Q: The target is a GyrI-like domain-containing protein from a Euryarchaeota archaeon.

Target sequence: MMESGREPSLEVNKMVVDFEVTRTPSYIVASILKIGPYREDNLRSEFGELVSWAKKHRVRTGKWIMYEHDGPNSRRPGNQRRWEACLEIRGKAKAEGRIRIKKLPAQTVAHVVFNPNVVSSRIVYHGLGDWIWWRLKYKDFKRAGPTREVYDGDPWTNTKAWSKADVQVLVEK

Starting minibinder sequence: DRTRLVIVGFRFRTKAGELVEYPPVKRFRLPDDEDDEEALEAVEAAIEAWVEEGMALARALQRLL

Here is the predicted structure of the unmutated complex.
Amino acid sequence: MMESGREPSLEVNKMVVDFEVTRTPSYIVASILKIGPYREDNLRSEFGELVSWAKKHRVRTGKWIMYEHDGPNSRRPGNQRRWEACLEIRGKAKAEGRIRIKKLPAQTVAHVVFNPNVVSSRIVYHGLGDWIWWRLKYKDFKRAGPTREVYDGDPWTNTKAWSKADVQVLVEK
Amino acid sequence: DRTRLVIVGFRFRTKAGELVEYPPVKRFRLPDDEDDEEALEAVEAAIEAWVEEGMALARALQRLL
């Protein structure tokens, strides 16, 4: 019996990441605004609603875009914080219920693409935040705006989509 | 412009079998010139030194969890 053979193990994780400034394309999206505190699997139910809507109306979909409109330094109380699920669409579609159709403009972002299975999102967010802070201090950036995450598909069920998390922060030069 | 980093951290398996991230994490900047072998070797040596120092502390913490 190998019960005593179960030893604690220590793993070293290494990941190369690139922080850079880039210009994003514009997107046409179906979106749902969520007001409230962060929850585990945040926006998952909202994206479920968007997917069901897209299937019902035979709307083609693309990128999954998740907004955190209020950062950690926001004065907005936690129960009033704004999040937004944005599902990229192709072709024309009409708003229904709380689902809105809108254009997300092309914009300049400081961003990083990483695999959350290799290095935790918390560590990457901290690194990106620090990188942006120095650029604000030395006036390379005038402002930093909201954060969003962009995925090529459903990050909860599609492992390829999850493995290529693109964390973007709007920056103004 | 961009900045390339190696992010280095530890994970350990508790006696109950759960994977837990060990809090010290360090970011090492890679040289801008990918062909600068001396700079790359210096970064690798710094990573190895940091990992060696961190292994003892991580193992001690693992025994407490």

A: Every structure and binding outcome here is predicted, not measured.

Q: True or false: relative to the starting design, the binder mutation D1S would favor binding.

A: False; it is predicted to disfavor binding. Serine removes the negative charge of Asp1, in the loop at the binder's N-terminus. Neither version can be placed reliably on the target, so no contact explains the drop. The starting design remains the current lead.

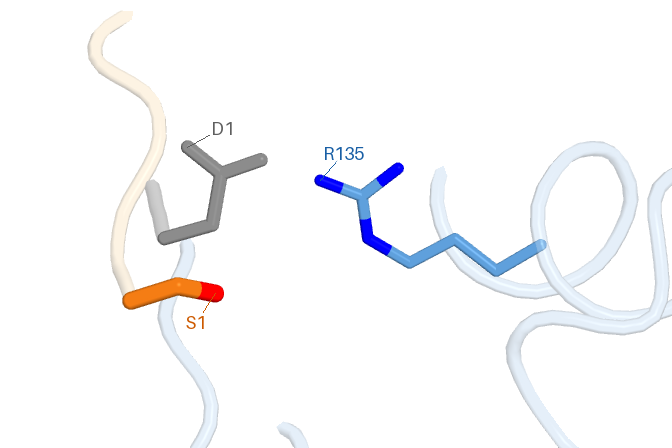
D1S is shown with target Arg135, with the old side chain in gray, the new one in orange and target residues in blue. Dashes in these pictures mark polar contacts in a single prediction; the text goes by what most predictions agree on, which may be fewer bonds.

Q: If V8F were the only difference from the current lead, would binding remain the same?

A: No, it would be expected to decrease. A large aromatic ring replaces the compact Val8 in the binder's first strand. The binding mode is uncertain before and after, which leaves the cause open. Val8 stays.

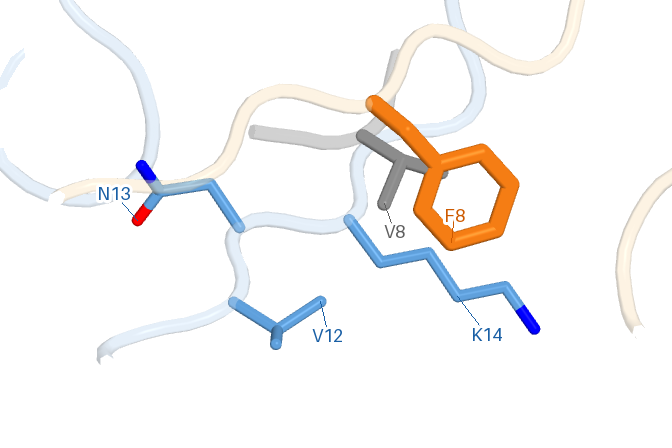
V8F is shown with target Val12, Asn13 and Lys14.

Q: Is I7E likely to strengthen binding?

A: No, the prediction is that it weakens it. Binder Ile7, also in the first strand, is hydrophobic and well suited to a sheet, whereas glutamate is charged and less at home there. That may matter, but neither version has a dependable pose to check it against.

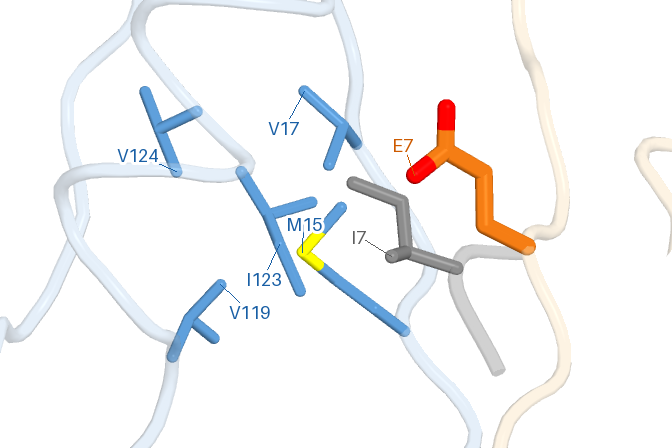
I7E is shown with target Met15, Val17, Val119, Ile123 and Val124.

Q: Might the V8E mutant be expected to bind more poorly?

A: Yes, poorer binding is expected, and again the binder has no settled position. With both an aromatic and an acidic replacement falling behind, one possibility is that the first strand benefits from valine's small, beta-branched side chain.

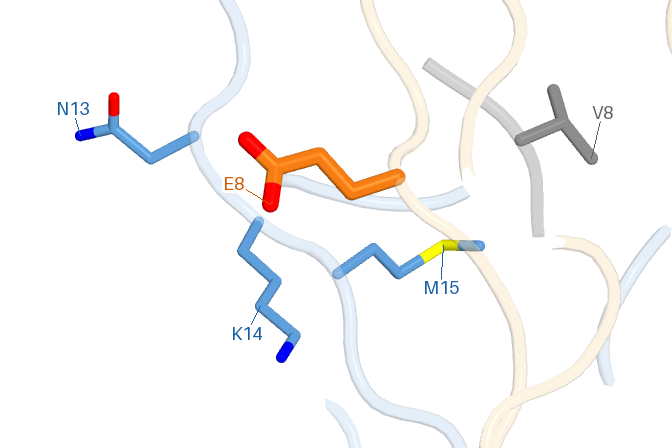
V8E is shown with target Asn13, Lys14 and Met15, with the old binder laid onto the new pose.

Q: True or false: L30R would favor binding over the current lead.

A: False; computed binding gets worse. The mutation puts a long, positively charged side chain in place of hydrophobic Leu30 in a binder loop. Both complexes are too uncertain to say why that hurts, and the starting design is still the current lead.

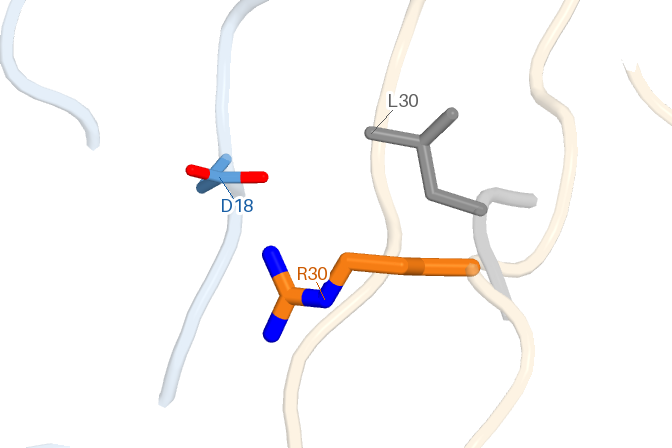
L30R is shown with target Asp18, with the old binder superimposed on the new pose.

Q: If L5Y were the only change, would binding remain the same?

A: No, predicted binding would increase greatly. With Leu5 the binder has no reliable placement, but with Tyr5 its first strand docks against a target strand. The Tyr5 backbone hydrogen-bonds to that of target Val17, and the residue rests against target Phe19. Leucine could make the same backbone bond, so the likelier source of the gain is aromatic packing that helps hold the strands in register. This mutant becomes the current lead.

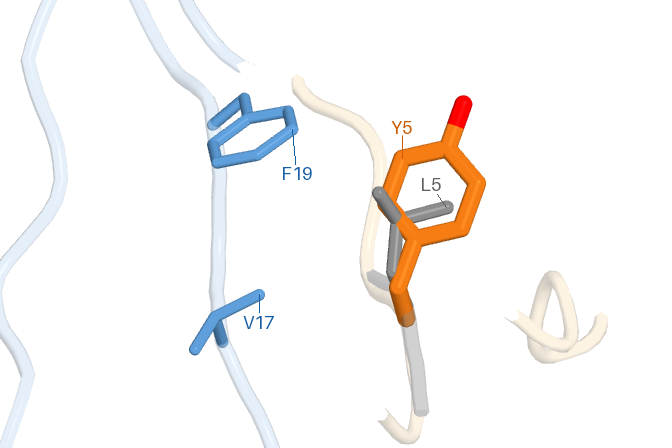
L5Y is shown with target Val17 and Phe19.

Q: Is Q62A likely to strengthen binding?

A: No, it probably weakens it, going by the prediction. Gln62, on the binder's helix, lies against target Pro8 and hydrogen-bonds to the backbone of target Ser9. Alanine only grazes Pro8 and has no side-chain amide to offer. Glutamine's reach and polarity appear useful for holding this target loop, so it stays.

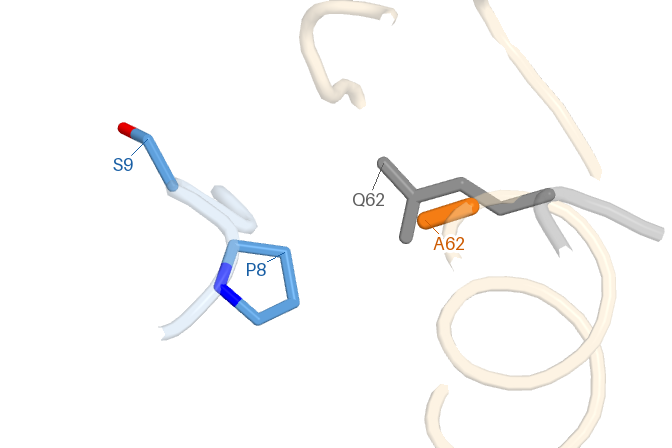
Q62A is shown with target Pro8 and Ser9.

Q: Might the R59V mutant bind the target more poorly?

A: Yes, weaker binding is predicted. From the binder's helix, Arg59 forms a salt bridge with target Glu7, hydrogen-bonds to the backbone of target Pro8 and leans on target Leu10. The short, uncharged valine keeps no lasting contact with the target. A backbone hydrogen bond appears between binder Arg13 and target Ser9, but it seems not to make up the loss.

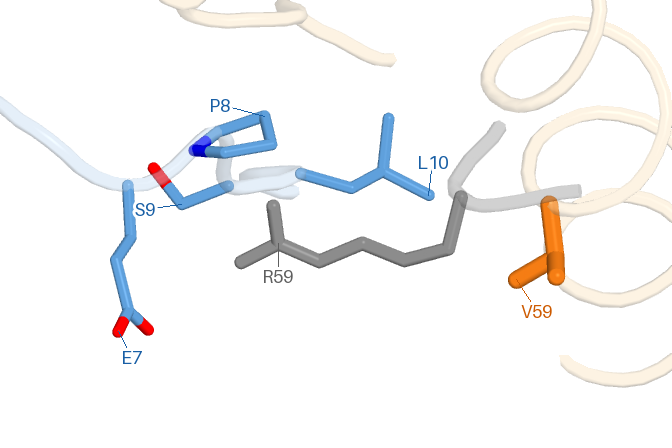
R59V is shown with target Glu7, Pro8, Ser9 and Leu10.

Q: True or false: relative to the current lead, R27N would favor binding.

A: False; it is predicted to disfavor binding. Arg27, in the binder's third strand, forms a salt bridge with Asp130 on a target helix, while asparagine merely brushes target Phe19 and Gly127.

Other contacts shift too. Binder Tyr5 gains packing against target Trp131, and binder Glu21 a hydrogen bond to target Ser120. Meanwhile binder Asp1 loses its salt bridge to target Arg135, and binder Arg4 and Ile7 come away from target Asp18 and Val119, respectively. The lost charge pairs plausibly account for part of the decline.

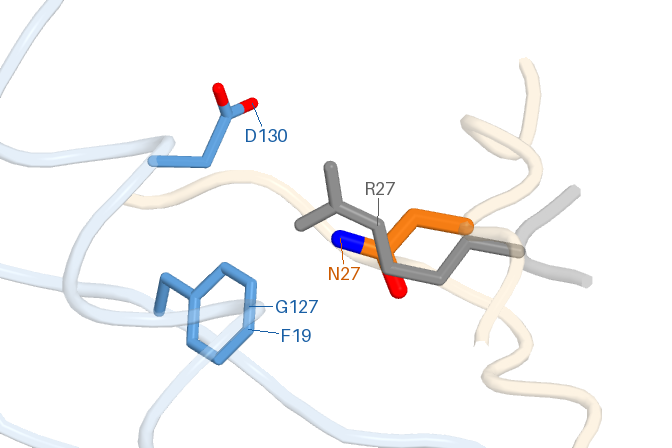
R27N is shown with target Phe19, Gly127 and Asp130.

Q: If F10V were the only difference from the current lead, would binding stay the same?

A: No, it is predicted to increase. Phe10, in the binder's first strand, presses on target Val12, whereas valine only skims target Leu10, Glu11 and Val12. Elsewhere, binder Ile7 gains packing against target Ile123 and binder Arg11 hydrogen-bonds to the backbone of target Val118, though binder Gln62 loses its bond to the backbone of target Ser9. Removing the bulky ring may let the strand settle better as a whole. F10V joins L5Y in the current lead.

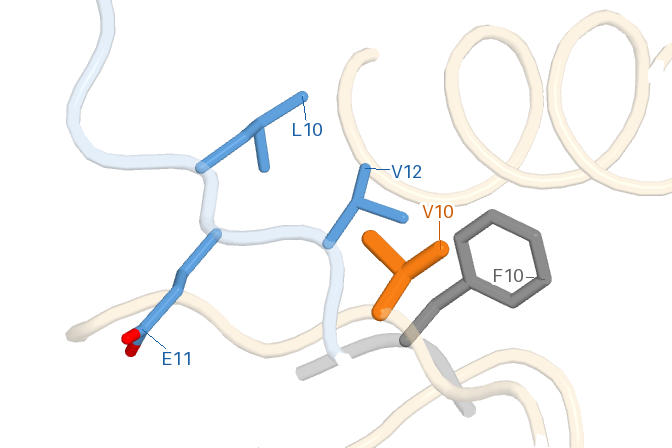
F10V is shown with target Leu10, Glu11 and Val12.

Q: Is Q62T likely to strengthen binding?

A: No, modelled binding is much weaker. In the current lead, binder Gln62 still makes a hydrogen bond to target Ser9, though no longer to its backbone. Threonine sits against target Pro8 instead, and binder Arg13 gains a backbone bond to Ser9. As with alanine, the shorter side chain may lack the necessary reach, and threonine's beta branch is also a poor fit for a helix.

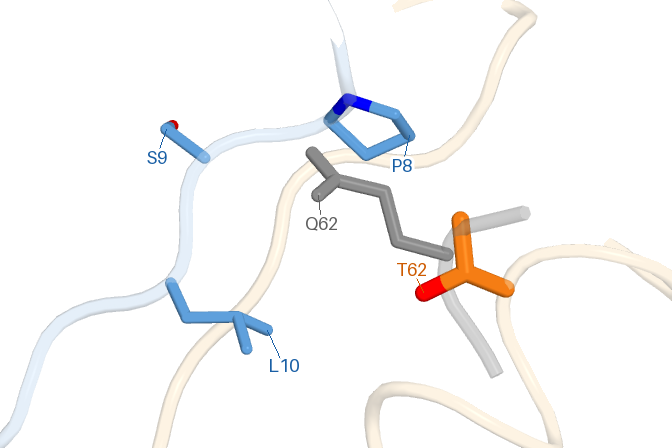
Q62T is shown with target Pro8, Ser9 and Leu10.

Q: Might the I47Y mutant be expected to bind more poorly?

A: Yes, poorer binding is expected. Ile47, on the binder's helix, hardly reaches target Lys14. Tyrosine hydrogen-bonds to that lysine, and binder Val6 and Leu30 both gain packing against target Val16. These added contacts do not explain the decline. Perhaps the larger ring disturbs the binder's own packing.

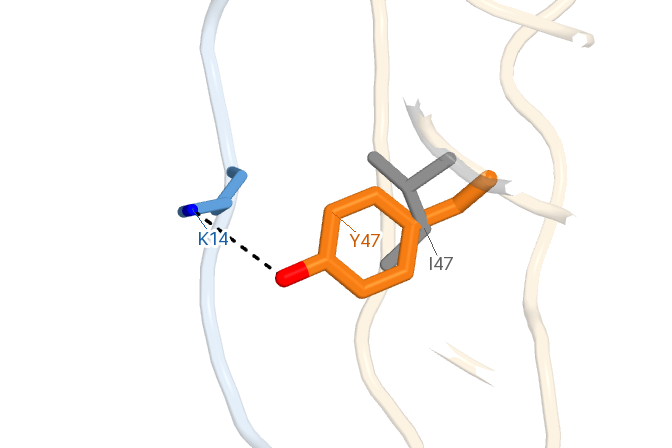
I47Y is shown with target Lys14.

Q: True or false: G9H would favor binding relative to the current lead.

A: False; predicted binding falls sharply. Gly9, in the binder's first strand, pairs backbone to backbone with target Asn13. Histidine keeps that bond, lies against target Asn13, Val119 and Ser120, and hydrogen-bonds to the backbones of target Val118 and Ser120. The contacts alone would suggest a gain, but a side chain here may crowd the target loop in a way that glycine avoids.

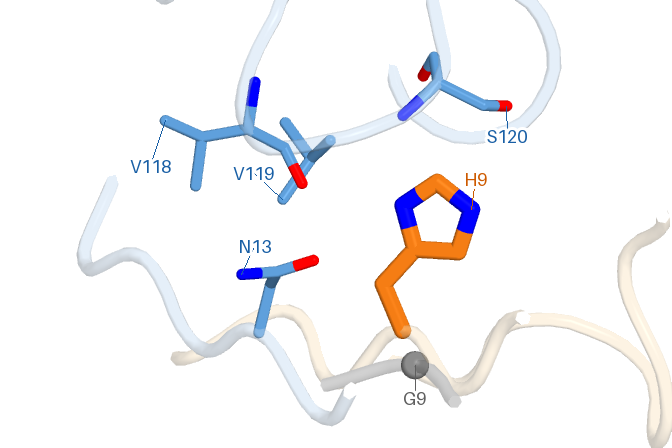
G9H is shown with target Asn13, Val118, Val119 and Ser120.

Q: With V8L as the only change, would binding remain the same?

A: No, a large decrease is predicted. Binder Val8 rests against target Lys14, and with leucine the binder no longer docks in any reliable way. Leucine is still hydrophobic, but it is longer and branches farther from the backbone. Phenylalanine and glutamate also lack valine's beta branch, so all these results fit a preference for a compact, strand-favoring residue.

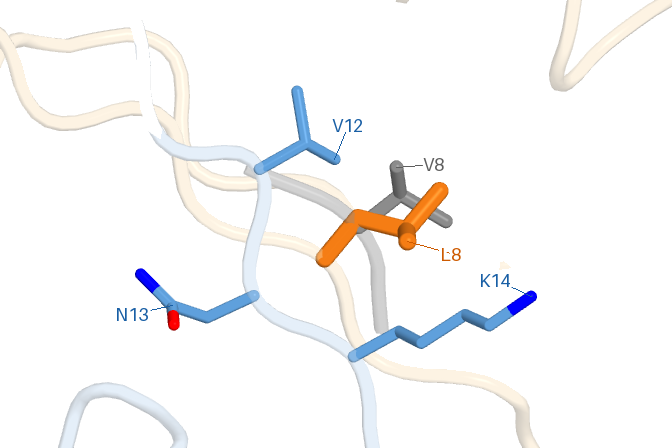
V8L is shown with target Val12, Asn13 and Lys14.

Q: Is V51R likely to strengthen binding?

A: No, it is expected to weaken it. Val51, on the binder's helix, contacts target Val12. Arginine does too, and binder Val6 gains packing against target Lys14, so no lost contact accounts for the result. A charged group may simply be costly beside this hydrophobic patch.

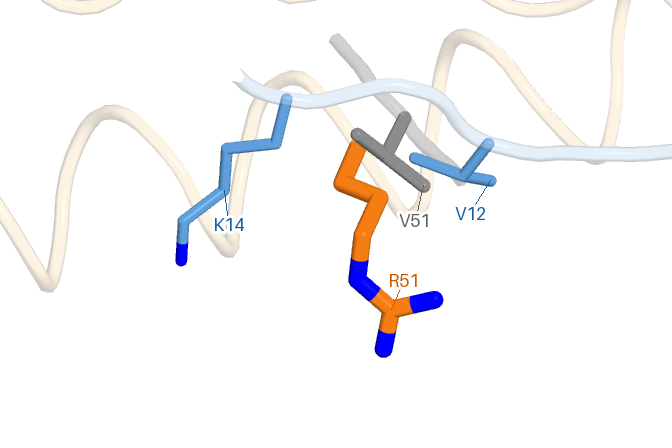
V51R is shown with target Val12 and Lys14.

Q: Might the V25P mutant bind the target more poorly?

A: No; it is predicted to bind better. Position 25 lies in a binder loop, and valine and proline both sit against target Ile123. Since the contact is unchanged, the benefit may come from the loop's shape, which might form more easily without a beta-branched residue. V25P is carried into the current lead.

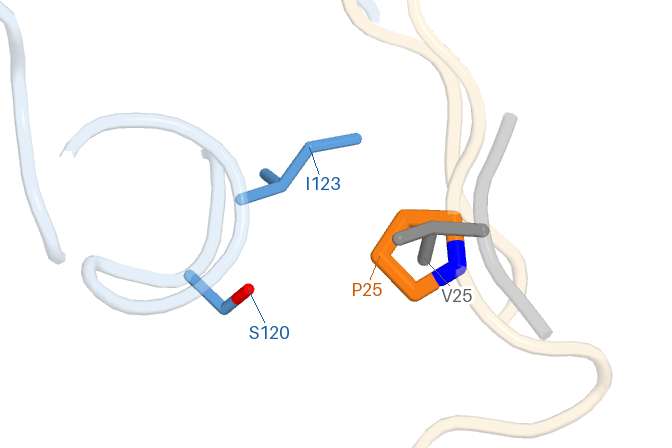
V25P is shown with target Ser120 and Ile123.

Q: True or false: relative to the current lead, M55E would favor binding.

A: False; computed binding is about the same. Met55, on the binder's helix, lies across target Leu10 and Val12, and glutamate keeps both contacts. Its methylene groups may supply enough packing while the carboxylate points toward water. The current lead keeps Met55.

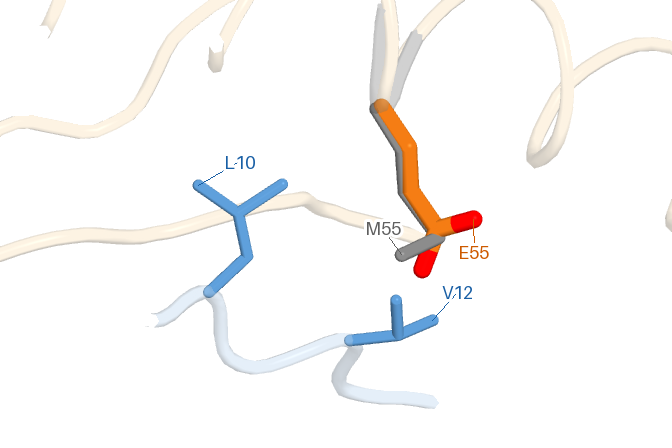
M55E is shown with target Leu10 and Val12.

Q: If P25A were the only difference from the current lead, would binding remain the same?

A: Yes, it is predicted to stay roughly level. Alanine meets target Ile123 just as binder Pro25 does. This suggests that proline's ring is not essential, and that the earlier gain owes more to removing valine. Pro25 is retained.

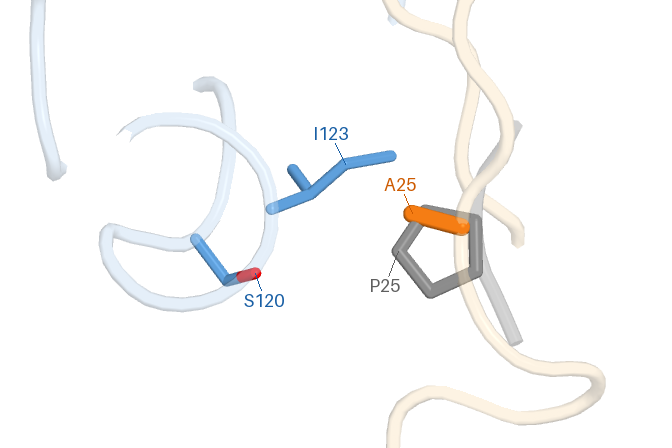
P25A is shown with target Ser120 and Ile123.

Q: Which design comes out best overall?

A: The one carrying L5Y, F10V and V25P. It is predicted to bind far better than the starting design, and its interface is modelled with confidence.

Final sequence: DRTRYVIVGVRFRTKAGELVEYPPPKRFRLPDDEDDEEALEAVEAAIEAWVEEGMALARALQRLL

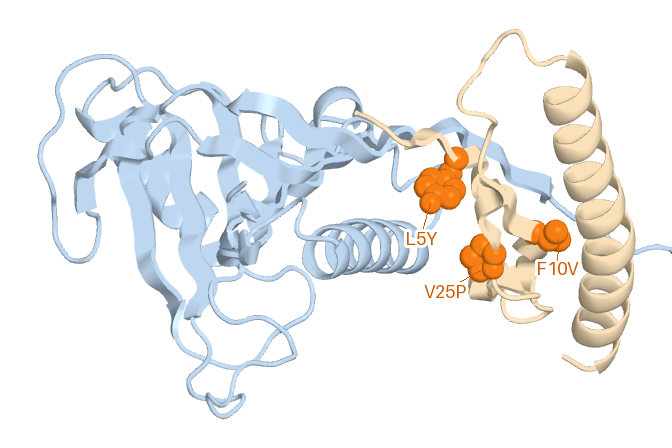
The whole final complex is shown with the target in pale blue, the binder in pale orange and the side chains changed by L5Y, F10V and V25P as orange spheres.

Q: What does this target want from a binder?

A: The predictions favor a binder strand paired along the target strand from Glu11 to Phe19. Binder Thr3, Tyr5, Ile7, Gly9 and Arg11 make backbone hydrogen bonds to target Phe19, Val17, Met15, Asn13 and Glu11, respectively. Along that binder strand, the preferred side chains are an aromatic tyrosine at 5 against target Phe19, a hydrophobic isoleucine at 7 against target Val17, Val119 and Ile123, and compact valines at 8 and 10, with glycine between them.

Around the strand, they favor charge pairs from binder Asp1 to target Arg135 and from binder Arg27 to target Asp130, with proline or alanine at binder position 25 beside target Ile123. On the binder's helix, Val51 and either methionine or glutamate at 55 cover the patch formed by target Leu10 and Val12, while the long, polar Arg59 and Gln62 reach target Leu10 and Pro8.

They disfavor extra bulk at binder positions 8, 9, 10 and 47, glutamate at 7 or 8, arginine at 30 or 51, and shorter side chains at 1, 27, 59 and 62. Added contacts are not enough on their own, since G9H and I47Y both make more and are still predicted to bind worse.